The starting design is an 89-residue minibinder that rests against its target, an ADP-ribose pyrophosphatase from Alphaproteobacteria, mainly through its third and fourth helices. Every structure here is computed, and every verdict on binding is inferred from those models, not measured.

Target sequence: MNTARKVLPAVSVAVVRGDTVLLVKRARSPSQGLYAFPGGKVEAGETLEDAARRELMEETGLRAAGFRPLREIHIDGRLDSHPIDYLLTVFGATYAGGEAEASDDAETAAFYTLKEMTLLPLAGSVFAVAEELLGPVQAR

Starting binder sequence: SLAEDAEKLFDEFAKEVEPLLSEEQRKKLKEIGEKFREGGPGVWALHRMLNSLDYLEQEAVSQLPDEEAKKVIEIYEKYKKKFRAVIQQ

Structure prediction before any mutation:
Amino acid sequence: MNTARKVLPAVSVAVVRGDTVLLVKRARSPSQGLYAFPGGKVEAGETLEDAARRELMEETGLRAAGFRPLREIHIDGRLDSHPIDYLLTVFGATYAGGEAEASDDAETAAFYTLKEMTLLPLAGSVFAVAEELLGPVQAR
Amino acid sequence: SLAEDAEKLFDEFAKEVEPLLSEEQRKKLKEIGEKFREGGPGVWALHRMLNSLDYLEQEAVSQLPDEEAKKVIEIYEKYKKKFRAVIQQ
């Protein structure tokens, strides 16, 4: 018997600076120790972009511009032993200011090249998104 | 080598998870393994393979009753730790 699951919005943002992208190392389970884009749940009354900008500031102290949606990813809550699913919108954006400073929710916040990322334990689709943003331009 | 270690792990993973997958999903799993073996420098191909495996996990879990979904999740957790260890060598 298939039980309908509640789906809530979530966001993350891949902030590009030159040939690097901003990652945070998660401080808490279930993704503790994995590197991911800054992000979190959408609060009541927020647009998706407002939530992404807020989470970026809260987790890293950074500002970015040019927010655009890149992907939507359905996250089944059972992967986290949770009754709630999330529809994650991943934004791209360009670094616009601030010095990266990790919050209590993250161990580190820093910019990494694709090469550096190959050495990191990455969450979900992080590598695919980063490769799309930073990789060589494919022939048109 | 990284590629040989990852291929061995993939084969072990596939054997454990295939009984829980649909025929269509088993075909997707086979295609993921084939693309990994064809995919160029080992560590980049490994990350692409892991991304594709994550999509397959989401699909499989979404289509399964809770008891079988839990088994898939447990198998994935076991092997994700092993794949990450290969990356970290």
């Amino acid at each position: 018997m298939n039980t309908a699951r509640k789906v809530l919005p979530a966001v993350s943002v891949a902030v590009v600076r030159g040939d690097t992208v901003l990652l945070v190392k998660r401080a808490r389970s279930p993704s503790q120790g994995l590197y991911a884009f800054p992000g979190g749940k959408v609060e009541a009354g927020e647009t998706l972009e407002d939530a992404a900008r807020r989470e970026l500031m809260e987790e890293t102290g950074l500002r970015a511009a040019g927010f655009r949606p890149l992907r939507e990813i359905h996250i089944d809550g059972r992967l986290d032993s949770h009754p709630i699913d999330y529809l994650l919108t991943v934004f791209g954006a360009t670094y616009a200011g601030g010095e990266a400073e990790a919050s209590d929710d993250a161990e580190t916040a820093a910019f990494y090249t694709l090469k550096e990322m190959t050495l990191l334990p990455l969450a979900g689709s992080v590598f695919a998104v980063a490769e799309e943003l930073l990789g060589p331009v494919q022939a048109r | 080598s990284l590629a040989e270690d990852a291929e061995k792990l993939f084969d072990e993973f596939a054997k454990e998870v295939e009984p829980l997958l649909s025929e269509e999903q088993r075909k997707k799993l086979k295609e993921i393994g084939e693309k990994f073996r064809e995919g160029g420098p080992g560590v980049w191909a490994l990350h692409r393979m892991l991304n594709s495996l994550d999509y397959l996990e989401q699909e499989a879990v979404s289509q399964l009753p809770d008891e079988e979904a839990k088994k898939v999740i447990e198998i994935y957790e076991k092997y994700k730790k092993k794949f990450r260890a290969v990356i970290q060598q």

Early in binder helix 3, V43, W44 and H47 gather around target T118, while binder R48 forms a salt bridge with target E131. The end of that helix and the beginning of helix 4 meet target R78 and L79. Farther along helix 4, R84 touches target L34, and binder I87 and Q88 reach target L119. This design is the first lead, and each new design is made from, and compared with, the current lead.

## Design 1: H47W+L64E

What do a larger ring in helix 3 and an acid in the following loop do? H47W+L64E is predicted to bind worse. Binder H47 and L64 hydrogen-bond to target T118 and R78, respectively, in the lead. The variant cannot be placed reliably, so either swap could be responsible.

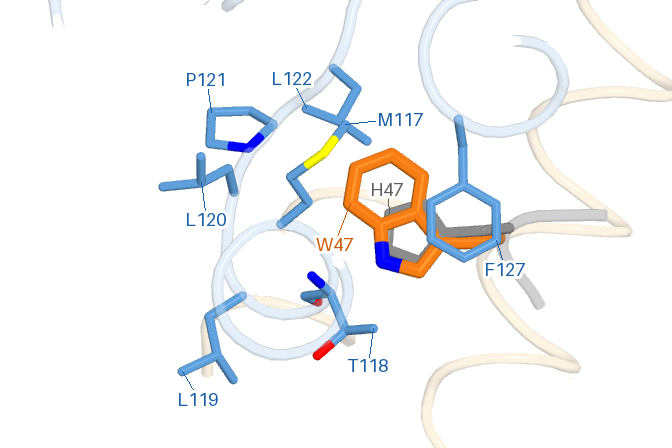
H47W, overlaid on the earlier pose, with the old side chain gray, the new one orange and target residues, including T118, L122 and F127, blue. Only one of the repeated predictions is pictured each time, with dashes for its possible hydrogen bonds; the description keeps to bonds found in a majority of the models.

## Design 2: H47Y+D54V

How does tyrosine fare at 47, with valine replacing an acid farther along helix 3? The prediction for H47Y+D54V is worse binding, with no trustworthy arrangement to inspect. Binder H47 nestles against target T118, L122 and F127, whereas binder D54 only grazes target G124. Tyrosine may be too bulky, but its effect is not isolated.

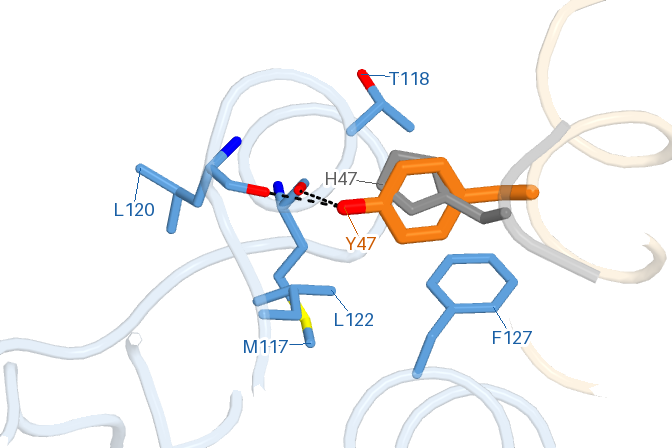
H47Y beside target T118, L122 and F127.

## Design 3: N51H+Q88I

What if amides in helices 3 and 4 become histidine and isoleucine? N51H+Q88I is predicted to bind about the same and is not kept. Binder H51 leans more fully on target S125 and A128. Binder position 88 trades a hydrogen bond to the target L119 backbone for contact with P121, and binder V61 stops packing against target R78. Gains and losses may cancel.

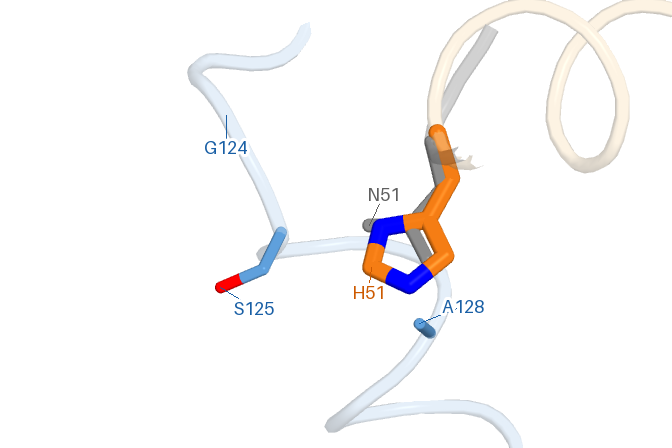
N51H near target G124, S125 and A128.

## Design 4: I87V

Does trimming one carbon from a helix 4 side chain matter? It does: I87V is predicted to bind worse. Binder I87 lies against target L119, and valine may be too short to maintain that nonpolar contact, though the variant's placement is too uncertain to confirm this.

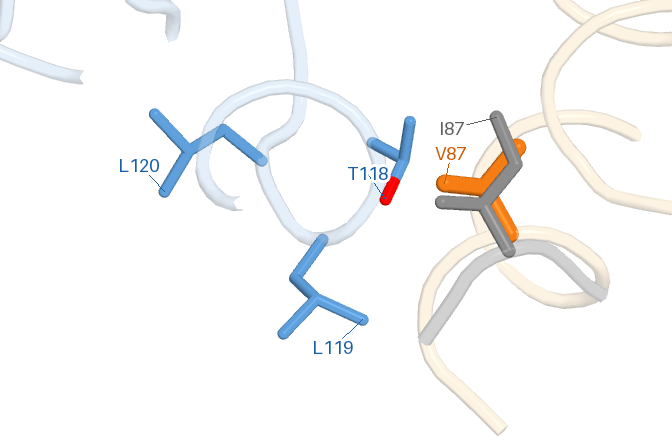
I87V beside target T118, L119 and L120.

## Design 5: W44L

Can leucine stand in for the tryptophan in helix 3? With W44L, predicted binding is worse. Binder W44 spreads across target L114, T118 and F127. No dependable model of the new contacts emerges, but leucine probably cannot cover as much of this surface as the broad indole ring.

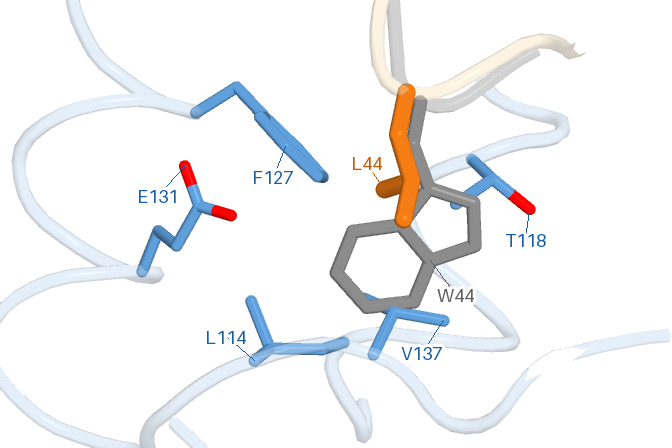
W44L with target L114, T118 and F127.

## Design 6: H47L

Would a purely nonpolar side chain suit position 47? H47L is predicted to bind worse, so the starting design remains the current lead. Leucine might touch target L122 and F127, but it cannot replace histidine's hydrogen bond to the T118 backbone. That explanation rests on chemistry, since the variant's position is unresolved.

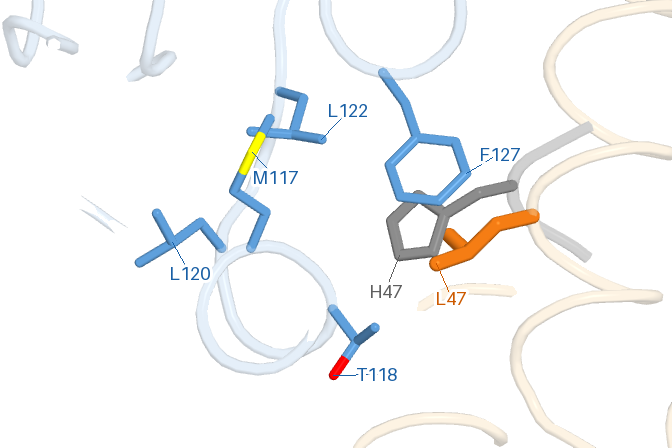
H47L among target T118, L122 and F127.

## Design 7: V43Q+H47Q

What happens with glutamines on successive turns of helix 3? V43Q+H47Q is predicted to bind far better and becomes the current lead. Binder Q47 retains histidine's contacts with target T118, L122 and F127, and adds hydrogen bonds to the backbone of M117 and L120. Its flexible amide, both donor and acceptor, seems well matched to backbone groups exposed where the target helix ends.

Binder Q43 reaches target L119 as well as T118. Nearby, binder W44 gains contact with target K115, and binder R48 settles against target F127 and E131. This design alone cannot divide the credit between the swaps.

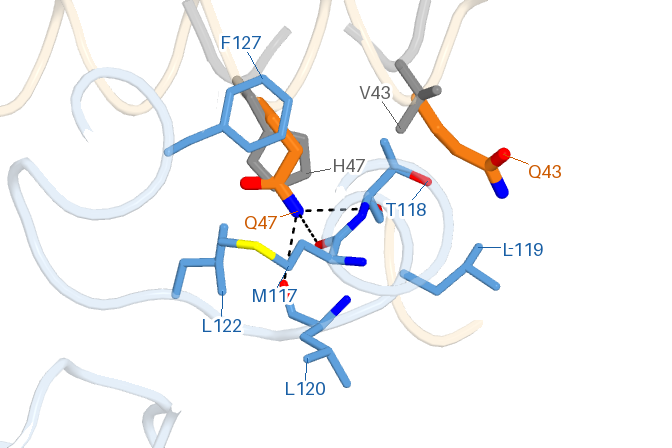
V43Q+H47Q with target M117, T118, L119 and L120.

## Design 8: W44H+Q88F

How about a smaller ring at 44 and a new ring near the end of helix 4? Far worse binding is predicted for W44H+Q88F. Binder H44 keeps target T118 but loses L114, K115 and F127. Binder F88 covers target L119, L120 and P121, a stretch glutamine only skims, yet binder I87 loses L119, and contacts from binder N51 and R84 also disappear. Given W44L, losing tryptophan probably contributes.

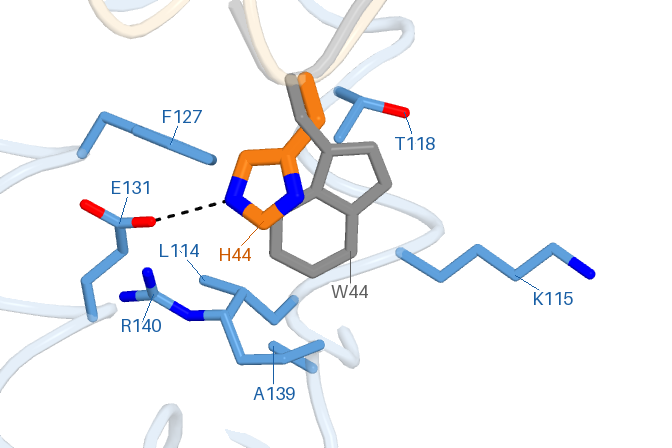
W44H with target L114, K115, T118 and F127.

## Design 9: Q47Y+V61Y

Can helix 3 take tyrosine at both 47 and 61? Q47Y+V61Y is predicted to bind far worse and finds no convincing fit. It removes the amide that bonds to the target backbone around T118, and enlarges binder V61, which sits against target D76, R78 and L79. Either site, or both, may be crowded.

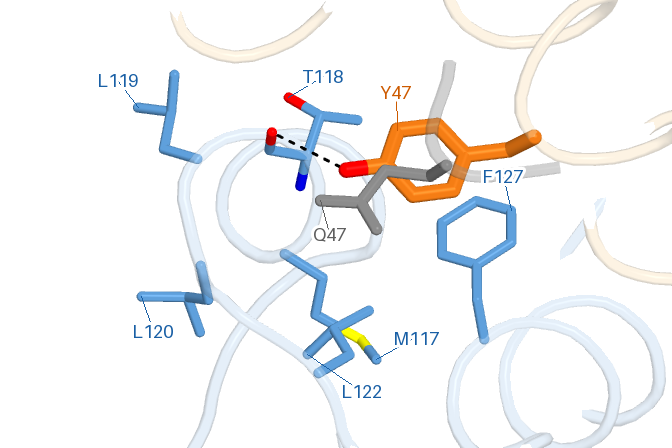
Q47Y beside target M117, T118 and L120.

## Design 10: R84I

What does exchanging a helix 4 arginine for isoleucine do? R84I is predicted to bind better and joins the current lead. Binder R84 touches target L34 and P121, while I84 touches only P121. The contacts alone do not explain the gain, although a compact, uncharged side chain may suit this nonpolar patch.

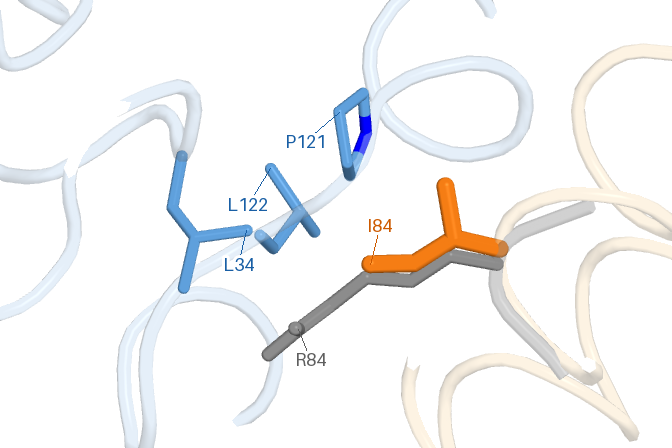
R84I near target L34, P121 and L122.

## Design 11: Q47V+I87L

How do valine at 47 and leucine at 87 work together? Predicted binding is far worse for Q47V+I87L. Binder V47 still touches target T118 and F127 but loses L122 and all of glutamine's bonds to the backbone. Binder position 87 shifts from target L119 to T118. The missing hydrogen bonds are a likely cause, though the shift may also cost something.

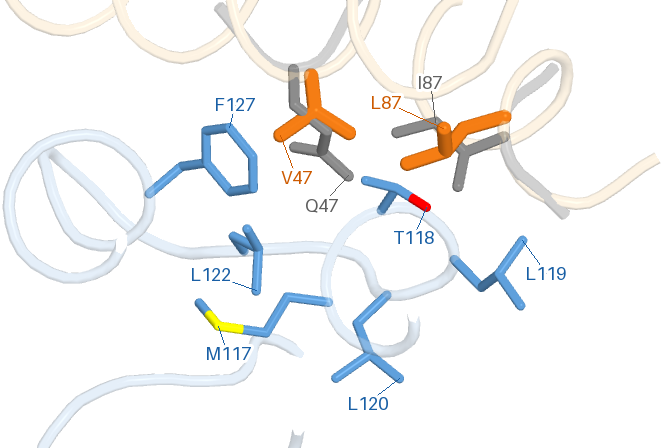
Q47V+I87L around target T118, L119, L122 and F127.

## Design 12: I73S+K80L

What if helix 4 gains a serine in one place and a leucine in another? I73S+K80L leaves predicted binding about level and is set aside. Binder I73 rests against target R78 and L79, whereas serine hydrogen-bonds to the L79 backbone. That bond may offset the lost packing, including binder Q58's against target L79. Binder position 80 makes no lasting contact in either form.

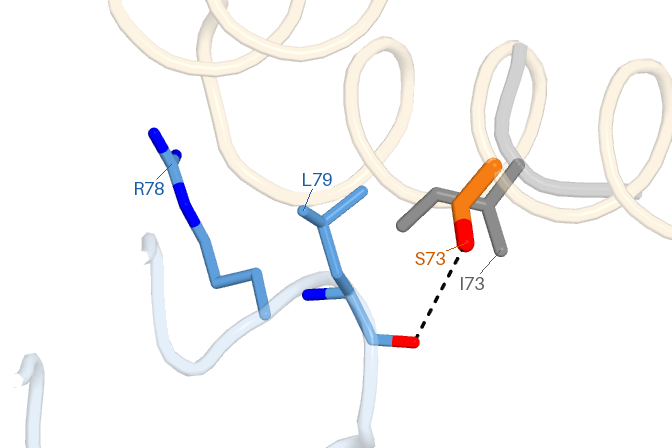
Binder swap I73S beside target R78 and L79.

## Design 13: Q43V

Does restoring valine at 43 change anything? Q43V is predicted to bind about as well, and the current lead keeps Q43. Valine holds on to target T118 and gives up L119 at no evident cost. This points to H47Q as the main source of the gain in design 7.

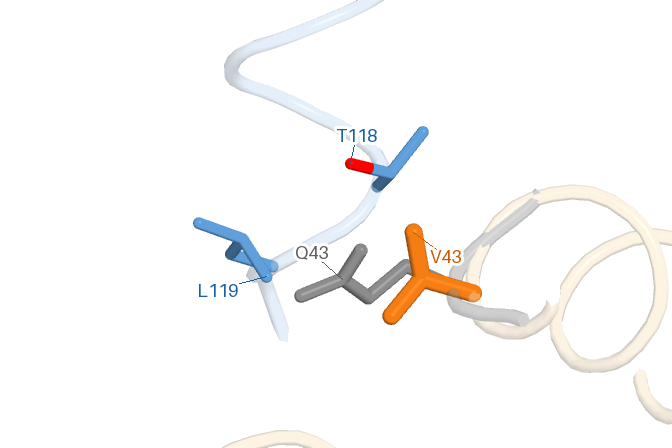
Q43V next to target T118 and L119.

## Design 14: Y55E+Q58N

What follows when helix 3 trades a ring for an acid and shortens an amide? Y55E+Q58N is predicted to bind better, and both swaps are carried forward. Binder Y55 touches target S125, while E55 has no consistent partner. Binder N58 preserves glutamine's contact with target L79 and its bond to the D76 backbone, and also bonds to the H74 backbone. The shorter amide may fit this strand more closely, but neither swap is tested alone.

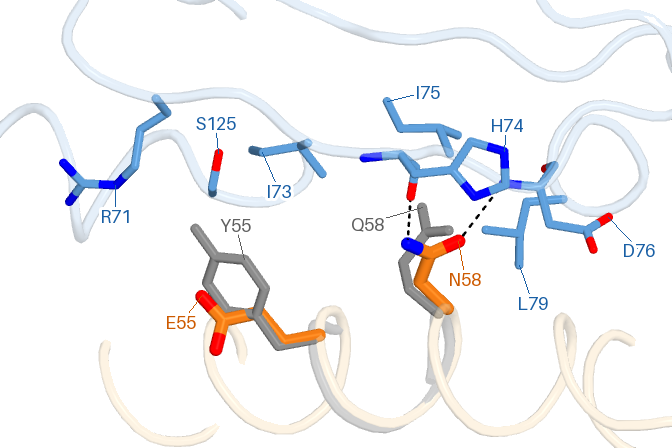
Y55E+Q58N with target H74, D76, L79 and S125.

## Design 15: R48Y+S62D

How does helix 3 respond to tyrosine at 48 and aspartate at 62? R48Y+S62D is predicted to bind far worse, with no reliable placement. Tyrosine cannot reproduce binder R48's salt bridge to target E131. Binder S62 brushes target D76 and R78, so an acid there might also be repelled by D76. The two effects cannot be separated.

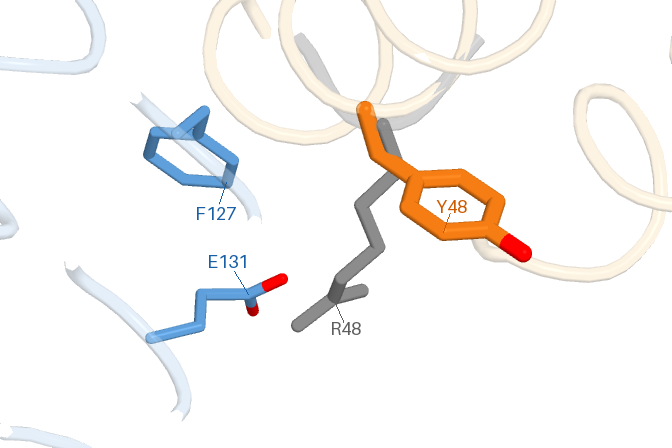
R48Y, overlaid on the earlier pose, beside target F127 and E131.

## Design 16: D54S+S62E

Does it matter if a negative charge moves along helix 3? D54S+S62E is predicted to bind much as the current lead does and is not adopted. Binder position 54 touches target G124 either way. Binder E62 reaches target H74, while binder N58 loses its bond to the target D76 backbone, perhaps an even exchange.

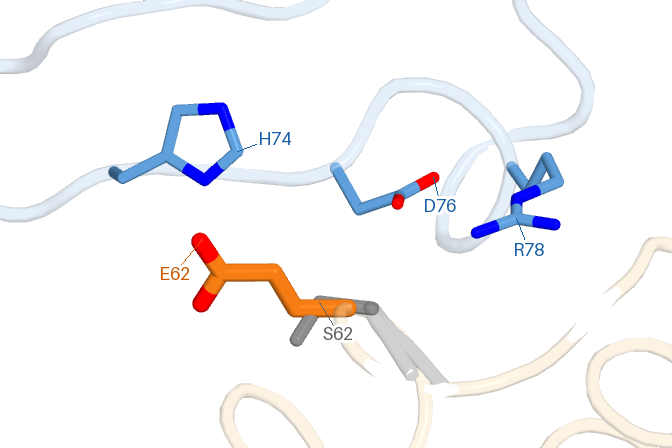
S62E near target H74, D76 and R78.

## Design 17: Q47R

Can arginine, another hydrogen-bond donor, do glutamine's job? Q47R is predicted to bind far worse. Binder R47 keeps the contacts with target T118, L122 and F127 and the bond to the L120 backbone, but loses the bonds to M117 and T118. The site appears to need the amide's particular reach and geometry, and may also dislike the charge.

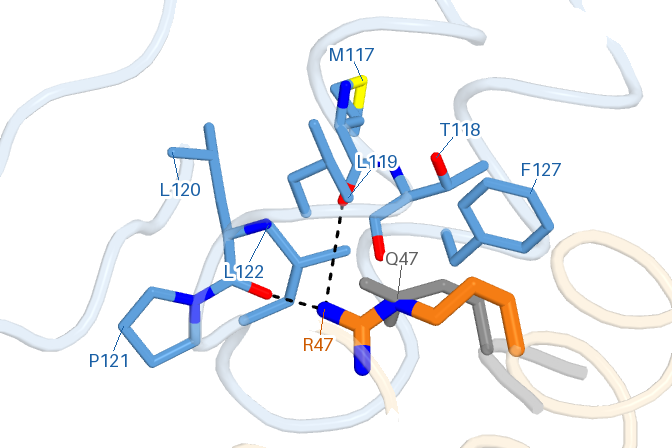
Q47R among target M117, T118, L120 and F127.

## Design 18: N58L+S62K

What do leucine and lysine bring to the far end of helix 3? With N58L+S62K, predicted binding is essentially unchanged, so the current lead stands. Binder L58 loses the bonds to the target H74 and D76 backbone, and both new side chains only skim the surface. Binder V61 loses packing against target R78 and L79, while binder W44 gains target K115. The contacts do not explain why these losses cost so little.

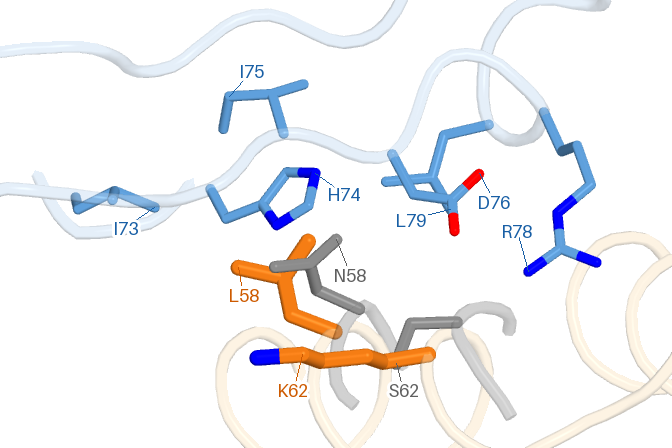
N58L+S62K beside target H74, D76, R78 and L79.

## The best design

The best overall is design 14, which carries V43Q+H47Q+Y55E+Q58N+R84I. It is predicted to bind far better than the start, and its interface is modelled with confidence.

Its sequence: SLAEDAEKLFDEFAKEVEPLLSEEQRKKLKEIGEKFREGGPGQWALQRMLNSLDELENEAVSQLPDEEAKKVIEIYEKYKKKFIAVIQQ

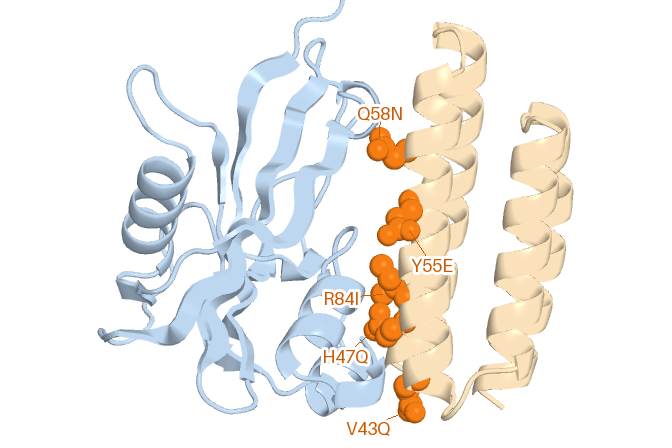
The whole complex, with the target pale blue, the binder pale orange and side chains that differ from the start as orange spheres.

## What this target wants

Above all, the predictions favor glutamine at binder position 47, bonding to the backbone of target M117, T118 and L120 while lying against L122 and F127. Around it, they favor a broad tryptophan at binder 44 over target L114, T118 and F127, and probably arginine at binder 48 opposite target E131. In helix 4, isoleucines at 84 and 87 suit the nonpolar target residues P121 and L119.

At the other end, the favored binder holds target R78 and L79 with nonpolar V61 and I73 and pairs its acidic D66 with target R78. Binder E55 and N58 help as a pair, though N58's hydrogen bonds do not appear essential. Binder position 43 accepts valine or glutamine, and 51, 54, 62, 73, 80 and 88 each tolerate some change within a paired swap.

The predictions argue against replacing binder Q47 with an aromatic, aliphatic or long charged side chain, and against shrinking W44 or I87. Tyrosine at binder 48 or 61 is also suspect, although each appears only alongside another swap.